Student: How does the starting antibody Fv sit on its target, 4a-hydroxytetrahydrobiopterin dehydratase from Oleispira antarctica?

Target: MRTINLYKELIMSCDAKKLDNLTSEDIPEGWKIKEVTGIGQLVKEFKFKNFVTAMHFSNEIAELAELHNHHPMIISEWGKVTLYWWTHTAKGVSALDIKLAQLSDELSTS

Starting design: VH: QVQLQQPGAELVKPGASVKLSCKASGYTSTLYRIHWVKQRPGHGLEWIGEIIMDNGNANYNEKIQKKATLTADKSSSTAFMQLSSLTSEDSAVYYCARSDLTSGMDVWGAGTTVTVSS VL: DILLTQSPAILSVSPGERVSFSCRASQSIFKMLHWYQQRTNGSPRLLIKYASESMSGIPSRFSGSGSGTDFTLSINSVESEDIANYYCQQVLSSQVTFGSGTKLEIK

Folding the sequences together gives this model.
């Protein structure tokens, strides 16, 4: 039992390796790579009608993050949410970050 | 246009291993996933796992007994799946399918029919 | 562990009829669901991504809807070339799963 859980955790972290050849064509529309303290991060701003709708979106992002055991930085402001996806162990952007960025876009249109 | 080429058939003996290939062509990037999907006769689709061509990261279906090992050769744009310790229950069509990092499996190979003969 | 239940297993309709395929998830998957068509002896083909986004080249008679746990693929006027198995797939989890499929037959 315990060994299986550890193996599962190690498997999940493998999808989190840094991508070597990332260009703007390889990331979801509207996202960009921004260096924060020397680490590349996927960043996008989402616009909303007011603070309540911004917070609702942020809570949906939190649910997504918990399901993947992978967490973004979320800045919620009146009418705007800014998301940062990156992988600490990769010190940059991984394929998981790109998947979560795409899923974030799909949540913003529901 | 983007295509995935798979050999049509593989005949193998019980207990042996087989290595299936999936050659990608028409791509300008290595930032995509190659998925492997098993389909036994008269059955649905079973996801085996995926591999990212850029860095060789693989992720496997945790609910089935691991029989597959996924590898990638970026320089030849070819993904491989090795199936080990074959039994008759491994007789199936094995598809490879491509997704970019943001979308679903939008390109599929024709599949390789693996027959495990007694 | 996200289970996808497709019903019914077989749909039998006449040409020109409207048909709907049901896919139900065991938990909310938001809009993170894709639909595939597989004709006899063919490879699967992606029809609809993220519940409702039609892929390029897919006939306009195909459409998808739903979110959360209940999803529907529709063909508004069935044609003989639509004889196939139809599968839903969830992509919320890193553990990809497919539904069991619905076979479309035409009388």
């Amino acid at each position: 039992m315990r060994t299986i859980n550890l193996y599962k955790e190690l498997i999940m972290s493998c999808d989190a390796k840094k991508l070597d050849n990332l260009t703007s064509e390889d990331i979801p529309e509207g996202w960009k790579i921004k260096e924060v303290t020397g680490i590349g991060q996927l960043v996008k701003e989402f616009k909303f009608k007011n603070f309540v709708t911004a917070m609702h979106f942020s809570n949906e992002i939190a649910e997504l993050a918990e399901l993947h055991n992978h967490h973004p930085m979320i800045i919620s402001e009146w009418g705007k949410v800014t998301l940062y996806w990156w992988t600490h162990t990769a010190k940059g952007v991984s394929a998981l970050d790109i998947k979560l960025a795409q899923l974030s876009d799909e949540l913003s249109t529901s | 246009q983007v295509q995935l080429q798979q050999p049509g058939a593989e005949l193998v003996k019980p207990g042996a291993s087989v290595k299936l290939s999936c050659k990608a062509s028409g791509y300008t990037s290595t930032l995509y996933r190659i998925h492997w999907v098993k389909q036994r006769p008269g059955h649905g689709l079973e996801w085996i796992g995926e591999i990212i061509m850029d860095n060789g990261n693989a992720n496997y279906n945790e609910k089935i007994q691991k029989k597959a090992t996924l590898t990638a050769d970026k320089s030849s744009s070819t993904a491989f799946m090795q199936l080990s310790s074959l039994t008759s229950e491994d007789s199936a069509v094995y598809y490879c399918a491509r997704s970019d990092l943001t979308s679903g499996m939008d390109v599929w190979g024709a599949g390789t029919t693996v027959t495990v003969s007694s | 562990d996200i289970l996808l239940t497709q019903s019914p297993a077989i749909l039998s309709v006449s040409p020109g009829e409207r048909v709907s395929f049901s896919c139900r998830a065991s938990q909310s998957i938001f809009k993170m669901l894709h639909w595939y068509q597989q004709r006899t002896n063919g490879s699967p083909r992606l029809l609809i991504k993220y519940a409702s986004e039609s892929m390029s080249g897919i006939p306009s008679r195909f459409s998808g809807s739903g979110s959360g746990t209940d999803f529907t693929l529709s063909i508004n006027s069935v044609e003989s070339e639509d004889i196939a198995n139809y599968y839903c797939q969830q992509v919320l989890s890193s553990q990809v799963t497919f539904g069991s499929g619905t076979k479309l037959e035409i009388k």

Tutor: All structures and binding effects here are computed, not measured. Numbering is sequential along each chain; binder residues are labelled heavy or light, and the rest are the target's.

Heavy L31 rests on L19, L22 and D26, heavy R33 forms a salt bridge with D15, and heavy L101 and heavy T102 reach I98 and Q102 respectively. Light F30, light M32 and light Y50 cover the helix from Q102 to L107.

Student: The first candidate combines heavy S29L, heavy L31Y and light V91I. What happens?

Tutor: Beside heavy L31's patch, heavy S29 hydrogen-bonds to D26, while light V91 grazes K99 and L103. The edits are predicted to weaken binding greatly. No reliable pose emerges, so the cause is unclear.

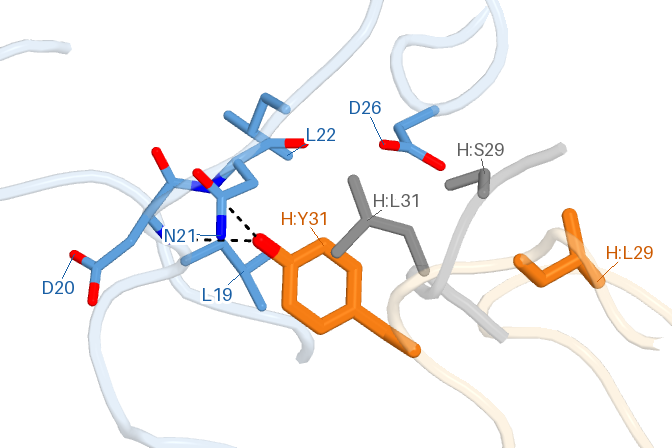
Heavy L31Y and heavy S29L near L19, L22 and D26, with old side chains gray, new ones orange and target residues blue. In every panel, a dashed line is a polar contact in that particular model; the text goes by what most predictions agree on, which may be fewer bonds.

Student: What about light V96Y, where the CDR-L3 valine has no stable target contact?

Tutor: It is predicted to strengthen binding and enters the working design. The tyrosine hydrogen-bonds to K99, while heavy D54 loses its hydrogen bonds and its unfavorable closeness to acidic D20. Either longer reach or that rearrangement may help.

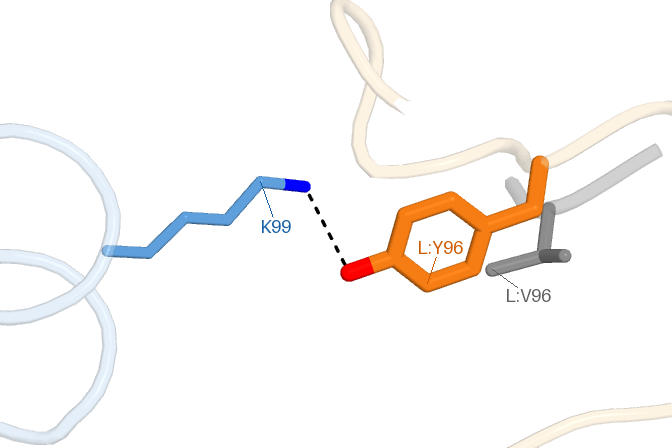
Light V96Y beside K99.

Student: And heavy I52G, where the isoleucine brushes D15 and A95?

Tutor: Predicted binding weakens sharply. Glycine makes no lasting contact and the pose shifts, suggesting that a side chain here supports CDR-H2's shape.

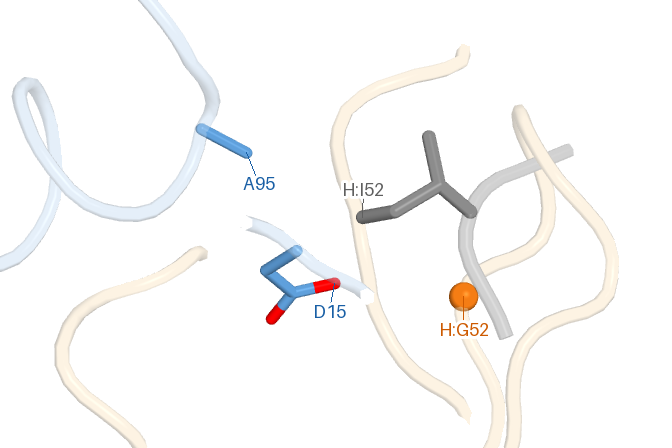
Heavy I52G near D15 and A95.

Student: How do heavy L31W and light S93D fare?

Tutor: Heavy L31 now rests on D26; light S93 skims L67, H68 and K99. The pair is predicted to weaken binding. Tryptophan adds packing on L19 and L22 and a hydrogen bond to D20's backbone, while the aspartate's backbone bonds to K99. These gains don't explain the result.

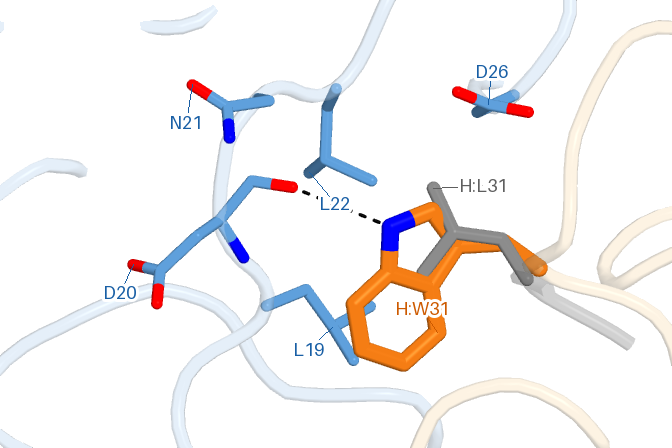
Heavy L31W near L19, D20, L22 and D26.

Student: What of heavy D54N, light S94P and light Y96W?

Tutor: Heavy D54 grazes L19, and both light residues hydrogen-bond to K99. Predicted binding is about unchanged, so the working design stays. Asparagine still grazes L19, tryptophan loses contact, and proline meets L67 and H68 in a shifted pose, perhaps offsetting the lost bonds.

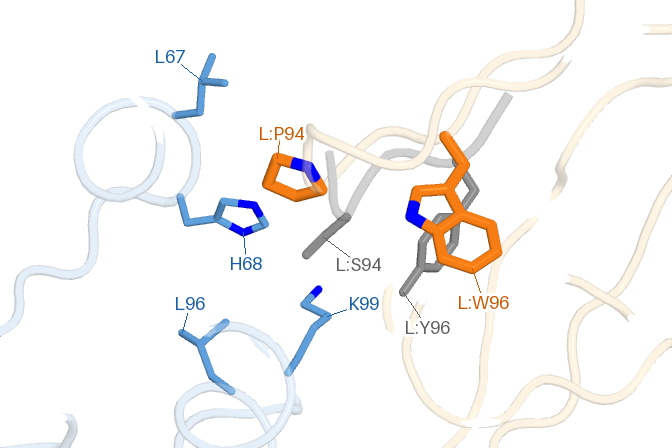
Light S94P and light Y96W near L67, H68 and K99.

Student: Next come heavy A58N, heavy T102I and light F30E.

Tutor: Heavy A58 has no regular partner, heavy T102 touches I27, P28 and Q102, and light F30 lies against E60 and L107. This candidate is predicted to weaken binding severely and has no dependable pose. Glutamate near E60 might be repelled, but that edit isn't isolated.

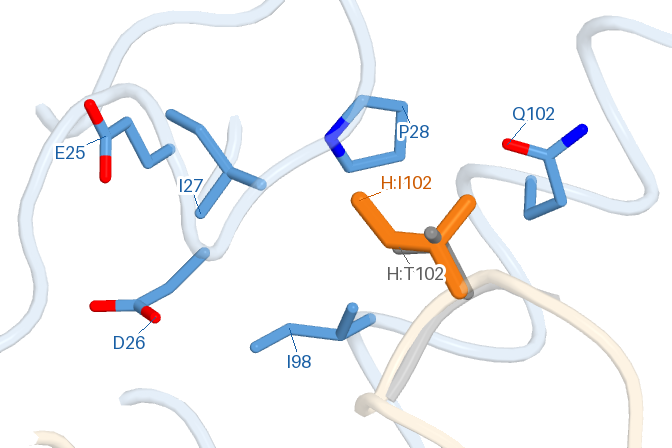
Heavy T102I near I27, P28 and Q102.

Student: And heavy N57W, heavy N59Y and light Y96Q?

Tutor: Heavy N57 bonds to C14's backbone and touches K17, heavy N59 brushes M12 and S13, and light Y96 bonds to K99. Much weaker binding is predicted. The pose is uncertain; the new aromatic rings might crowd the C14 region.

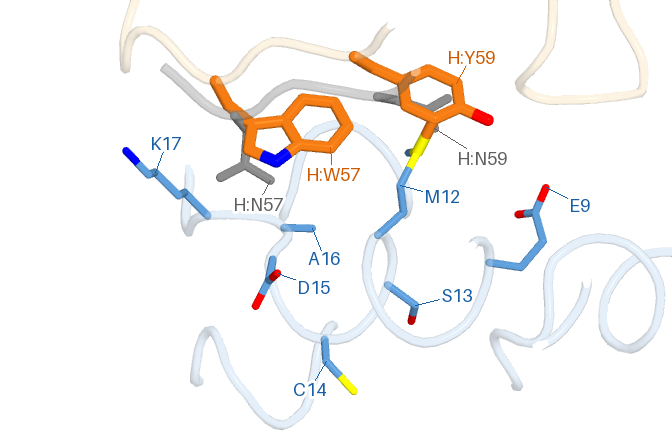
Heavy N57W and heavy N59Y near M12, C14 and K17.

Student: What do heavy N55Q and light M32I do?

Tutor: Heavy N55 skims K17 through L19, and light M32 sits on L103, E106 and L107. Together the edits are predicted to strengthen binding, and both carry forward. The longer glutamine packs against L19, and isoleucine holds the same helix patch, possibly more rigidly. Light Y96's bond to K99 disappears, so it seems dispensable.

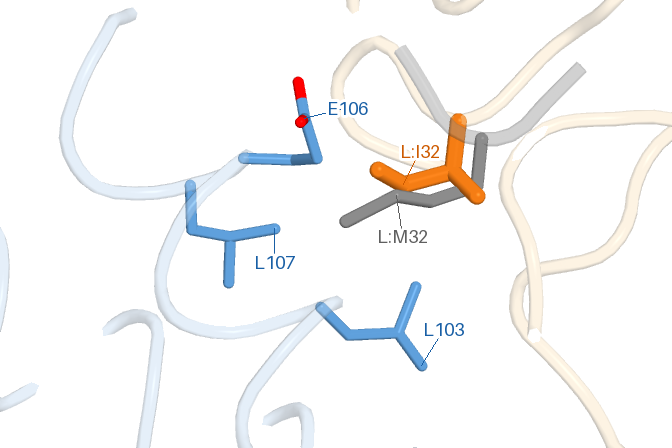
Light M32I against L103, E106 and L107.

Student: How about heavy N59W, where the asparagine now lacks steady contact?

Tutor: Predicted binding hardly moves, and the edit is dropped. Tryptophan finds no partner either, so its bulk apparently goes unused.

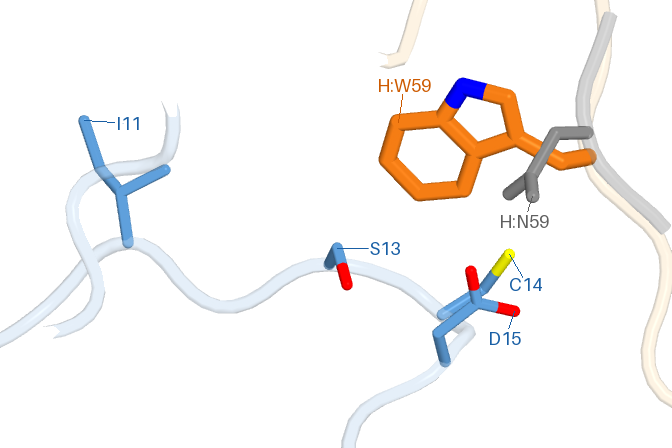
Heavy N59W near I11, S13, C14 and D15.

Student: And heavy L31Y alone, replacing a leucine that touches L19 and D26?

Tutor: It leaves predicted binding about level, so leucine stays. Tyrosine covers L19 and L22 and bonds to D20's backbone but leaves D26, plausibly an even trade.

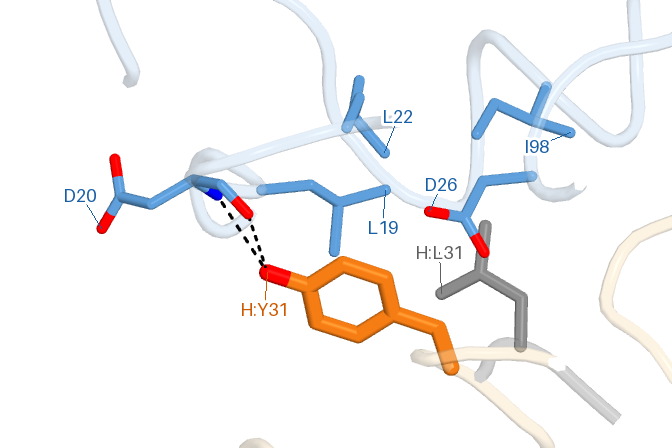
Heavy L31Y near L19, D20, L22 and D26.

Student: What if heavy L31Y comes with heavy Y27R and heavy I52L?

Tutor: Heavy L31 starts as before; heavy Y27 grazes E25, and heavy I52 grazes D15 and A95. The trio is predicted to strengthen binding and joins the working design. Heavy Y31 covers L19 and L22 and bonds to the backbones of D20 and N21. Arginine has no stable contact and the new leucine remains peripheral, so they may help by adjusting the loops.

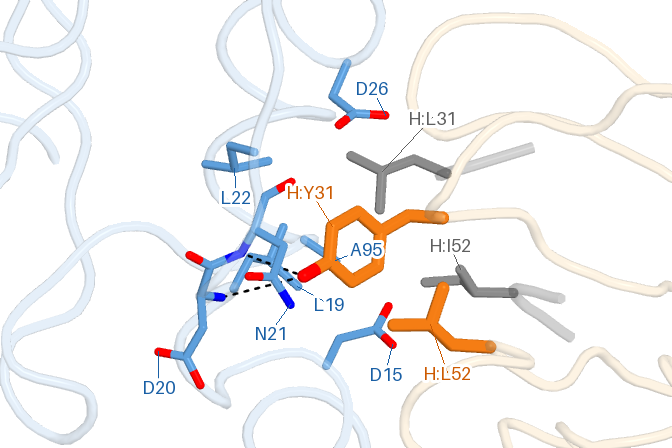
Heavy L31Y and heavy I52L near D15, L19, D20, N21 and A95.

Student: What follows from heavy Y31V, light F30H and light I32Y?

Tutor: Heavy Y31 holds that loop, light F30 touches E60 and L107, and light I32 covers L103, E106 and L107. Binding is predicted to weaken greatly. Valine touches L19 and D26 without the backbone bonds, histidine keeps only L107, and light Y32 adds a bond to L103's backbone. The lost loop grip may contribute.

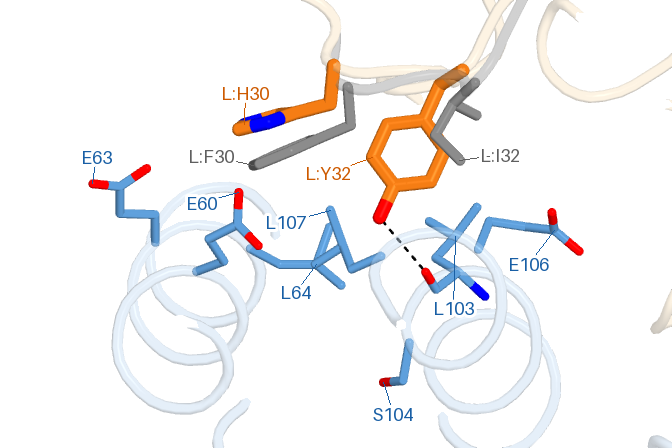
Light I32Y and light F30H near E60, L103 and L107.

Student: And heavy L101Q, light F30I and light Y50F?

Tutor: Heavy L101 rests on I98, light F30 on E60 and L107, and light Y50 on Q102 and E106. The prediction is far weaker binding. Glutamine only skims the helix, isoleucine keeps just L107, and phenylalanine just E106. Thinner packing is the likely cost.

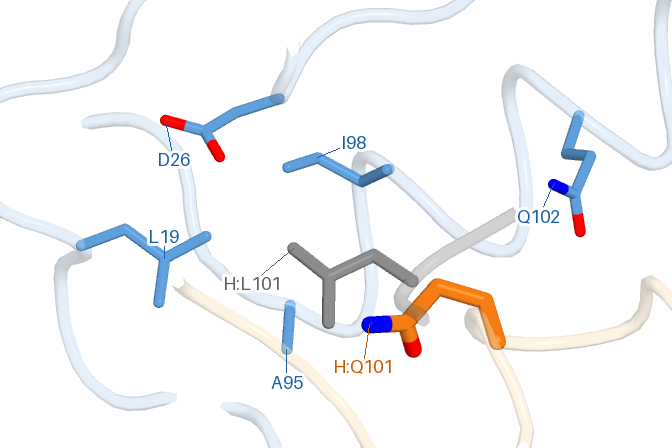
Heavy L101Q near A95, I98 and Q102.

Student: What about heavy T30R with heavy R33I?

Tutor: Heavy T30 brushes D26, and heavy R33 pairs with D15. These edits are predicted to weaken binding. The new arginine gains a salt bridge to D26, packing on L19 and a bond to D20's backbone. However, isoleucine abandons D15 and heavy Y31 loses its backbone bonds, perhaps through competition with that arginine.

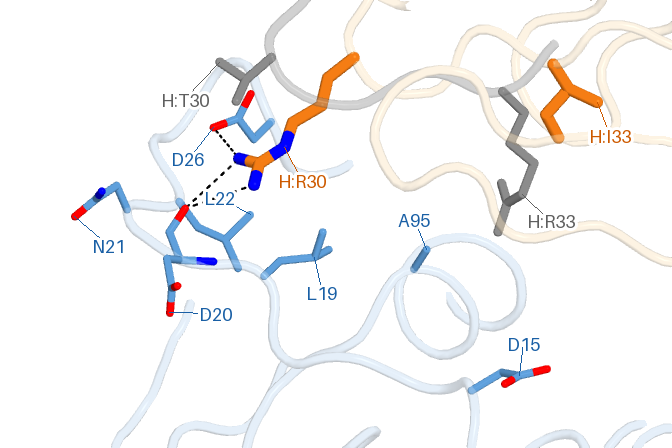
Heavy T30R and heavy R33I near D15, D20 and D26.

Student: How do heavy R33M, heavy L101I and heavy T102R compare?

Tutor: Heavy R33 pairs with D15; in CDR-H3, heavy L101 touches I98 and heavy T102 meets P28 and Q102. Predicted binding holds roughly steady, and none is kept. Methionine loses D15, but isoleucine spans A95, I98 and K99, and arginine packs more widely, bonding to Q102 and E25's backbone. Gains and losses may cancel.

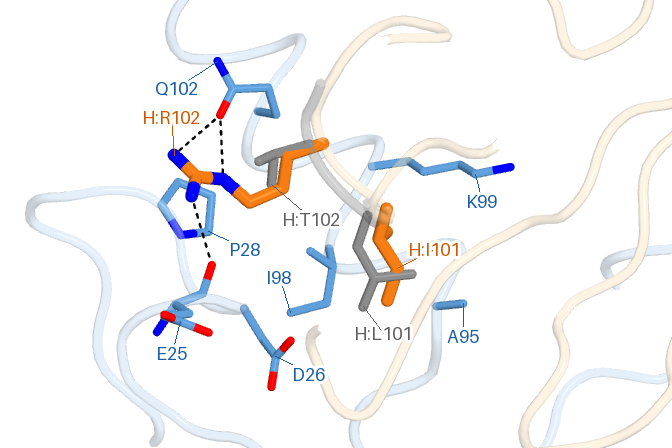
Heavy T102R and heavy L101I near E25, I98 and Q102.

Student: And heavy L101F, light Y50S and light S94G?

Tutor: Heavy L101 sits on I98 and light Y50 on Q102 and E106; light S94 grazes M12, H68 and K99. This candidate is predicted to weaken binding sharply. Phenylalanine leaves I98 for E25 through P28 and Q102, while serine and glycine make only glancing contact. Lost helix packing may be responsible.

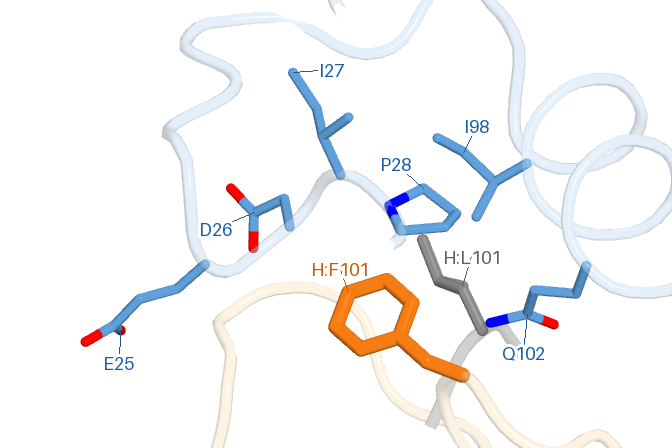
Heavy L101F near D26, P28 and I98, with the old binder overlaid on the new pose.

Student: Which design comes out best?

Tutor: The one carrying heavy Y27R, heavy L31Y, heavy I52L, heavy N55Q, light M32I and light V96Y. Together they are predicted to strengthen binding greatly over the start, with a confidently modelled interface.

Final design: VH: QVQLQQPGAELVKPGASVKLSCKASGRTSTYYRIHWVKQRPGHGLEWIGEILMDQGNANYNEKIQKKATLTADKSSSTAFMQLSSLTSEDSAVYYCARSDLTSGMDVWGAGTTVTVSS VL: DILLTQSPAILSVSPGERVSFSCRASQSIFKILHWYQQRTNGSPRLLIKYASESMSGIPSRFSGSGSGTDFTLSINSVESEDIANYYCQQVLSSQYTFGSGTKLEIK

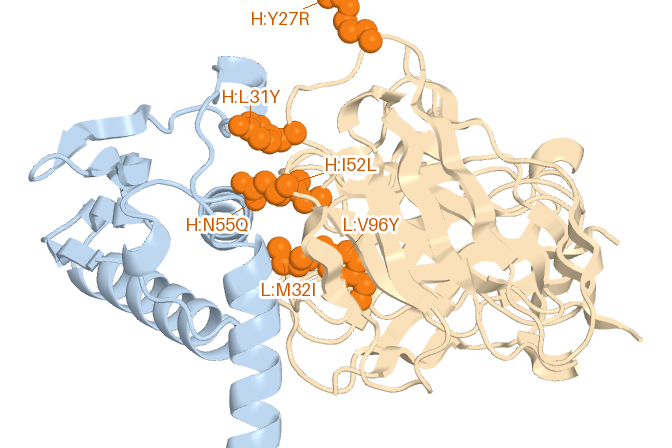
The final complex, target pale blue and binder pale orange, with changed side chains as orange spheres.

Student: So what does this target want from a binder?

Tutor: The predictions favor hydrogen bonds to the backbone between C14 and N21, from the amides of heavy N57 and heavy Q55 and from heavy Y31, whose ring also covers L19 and L22. That tyrosine brings a gain only alongside its companion edits. Positive heavy R33 suits D15, though its loss may be offset elsewhere.

Along the helix from I98 to L107, they favor aliphatic side chains at heavy 101 and light 32 and aromatics at light 30 and light 50. Tyrosine is preferred to valine at light 96.

They disfavor glycine at heavy 52 and, less certainly because the edits come in groups, shrinking the helix-facing aromatics, crowding heavy 57 or disturbing heavy Y31's backbone bonds.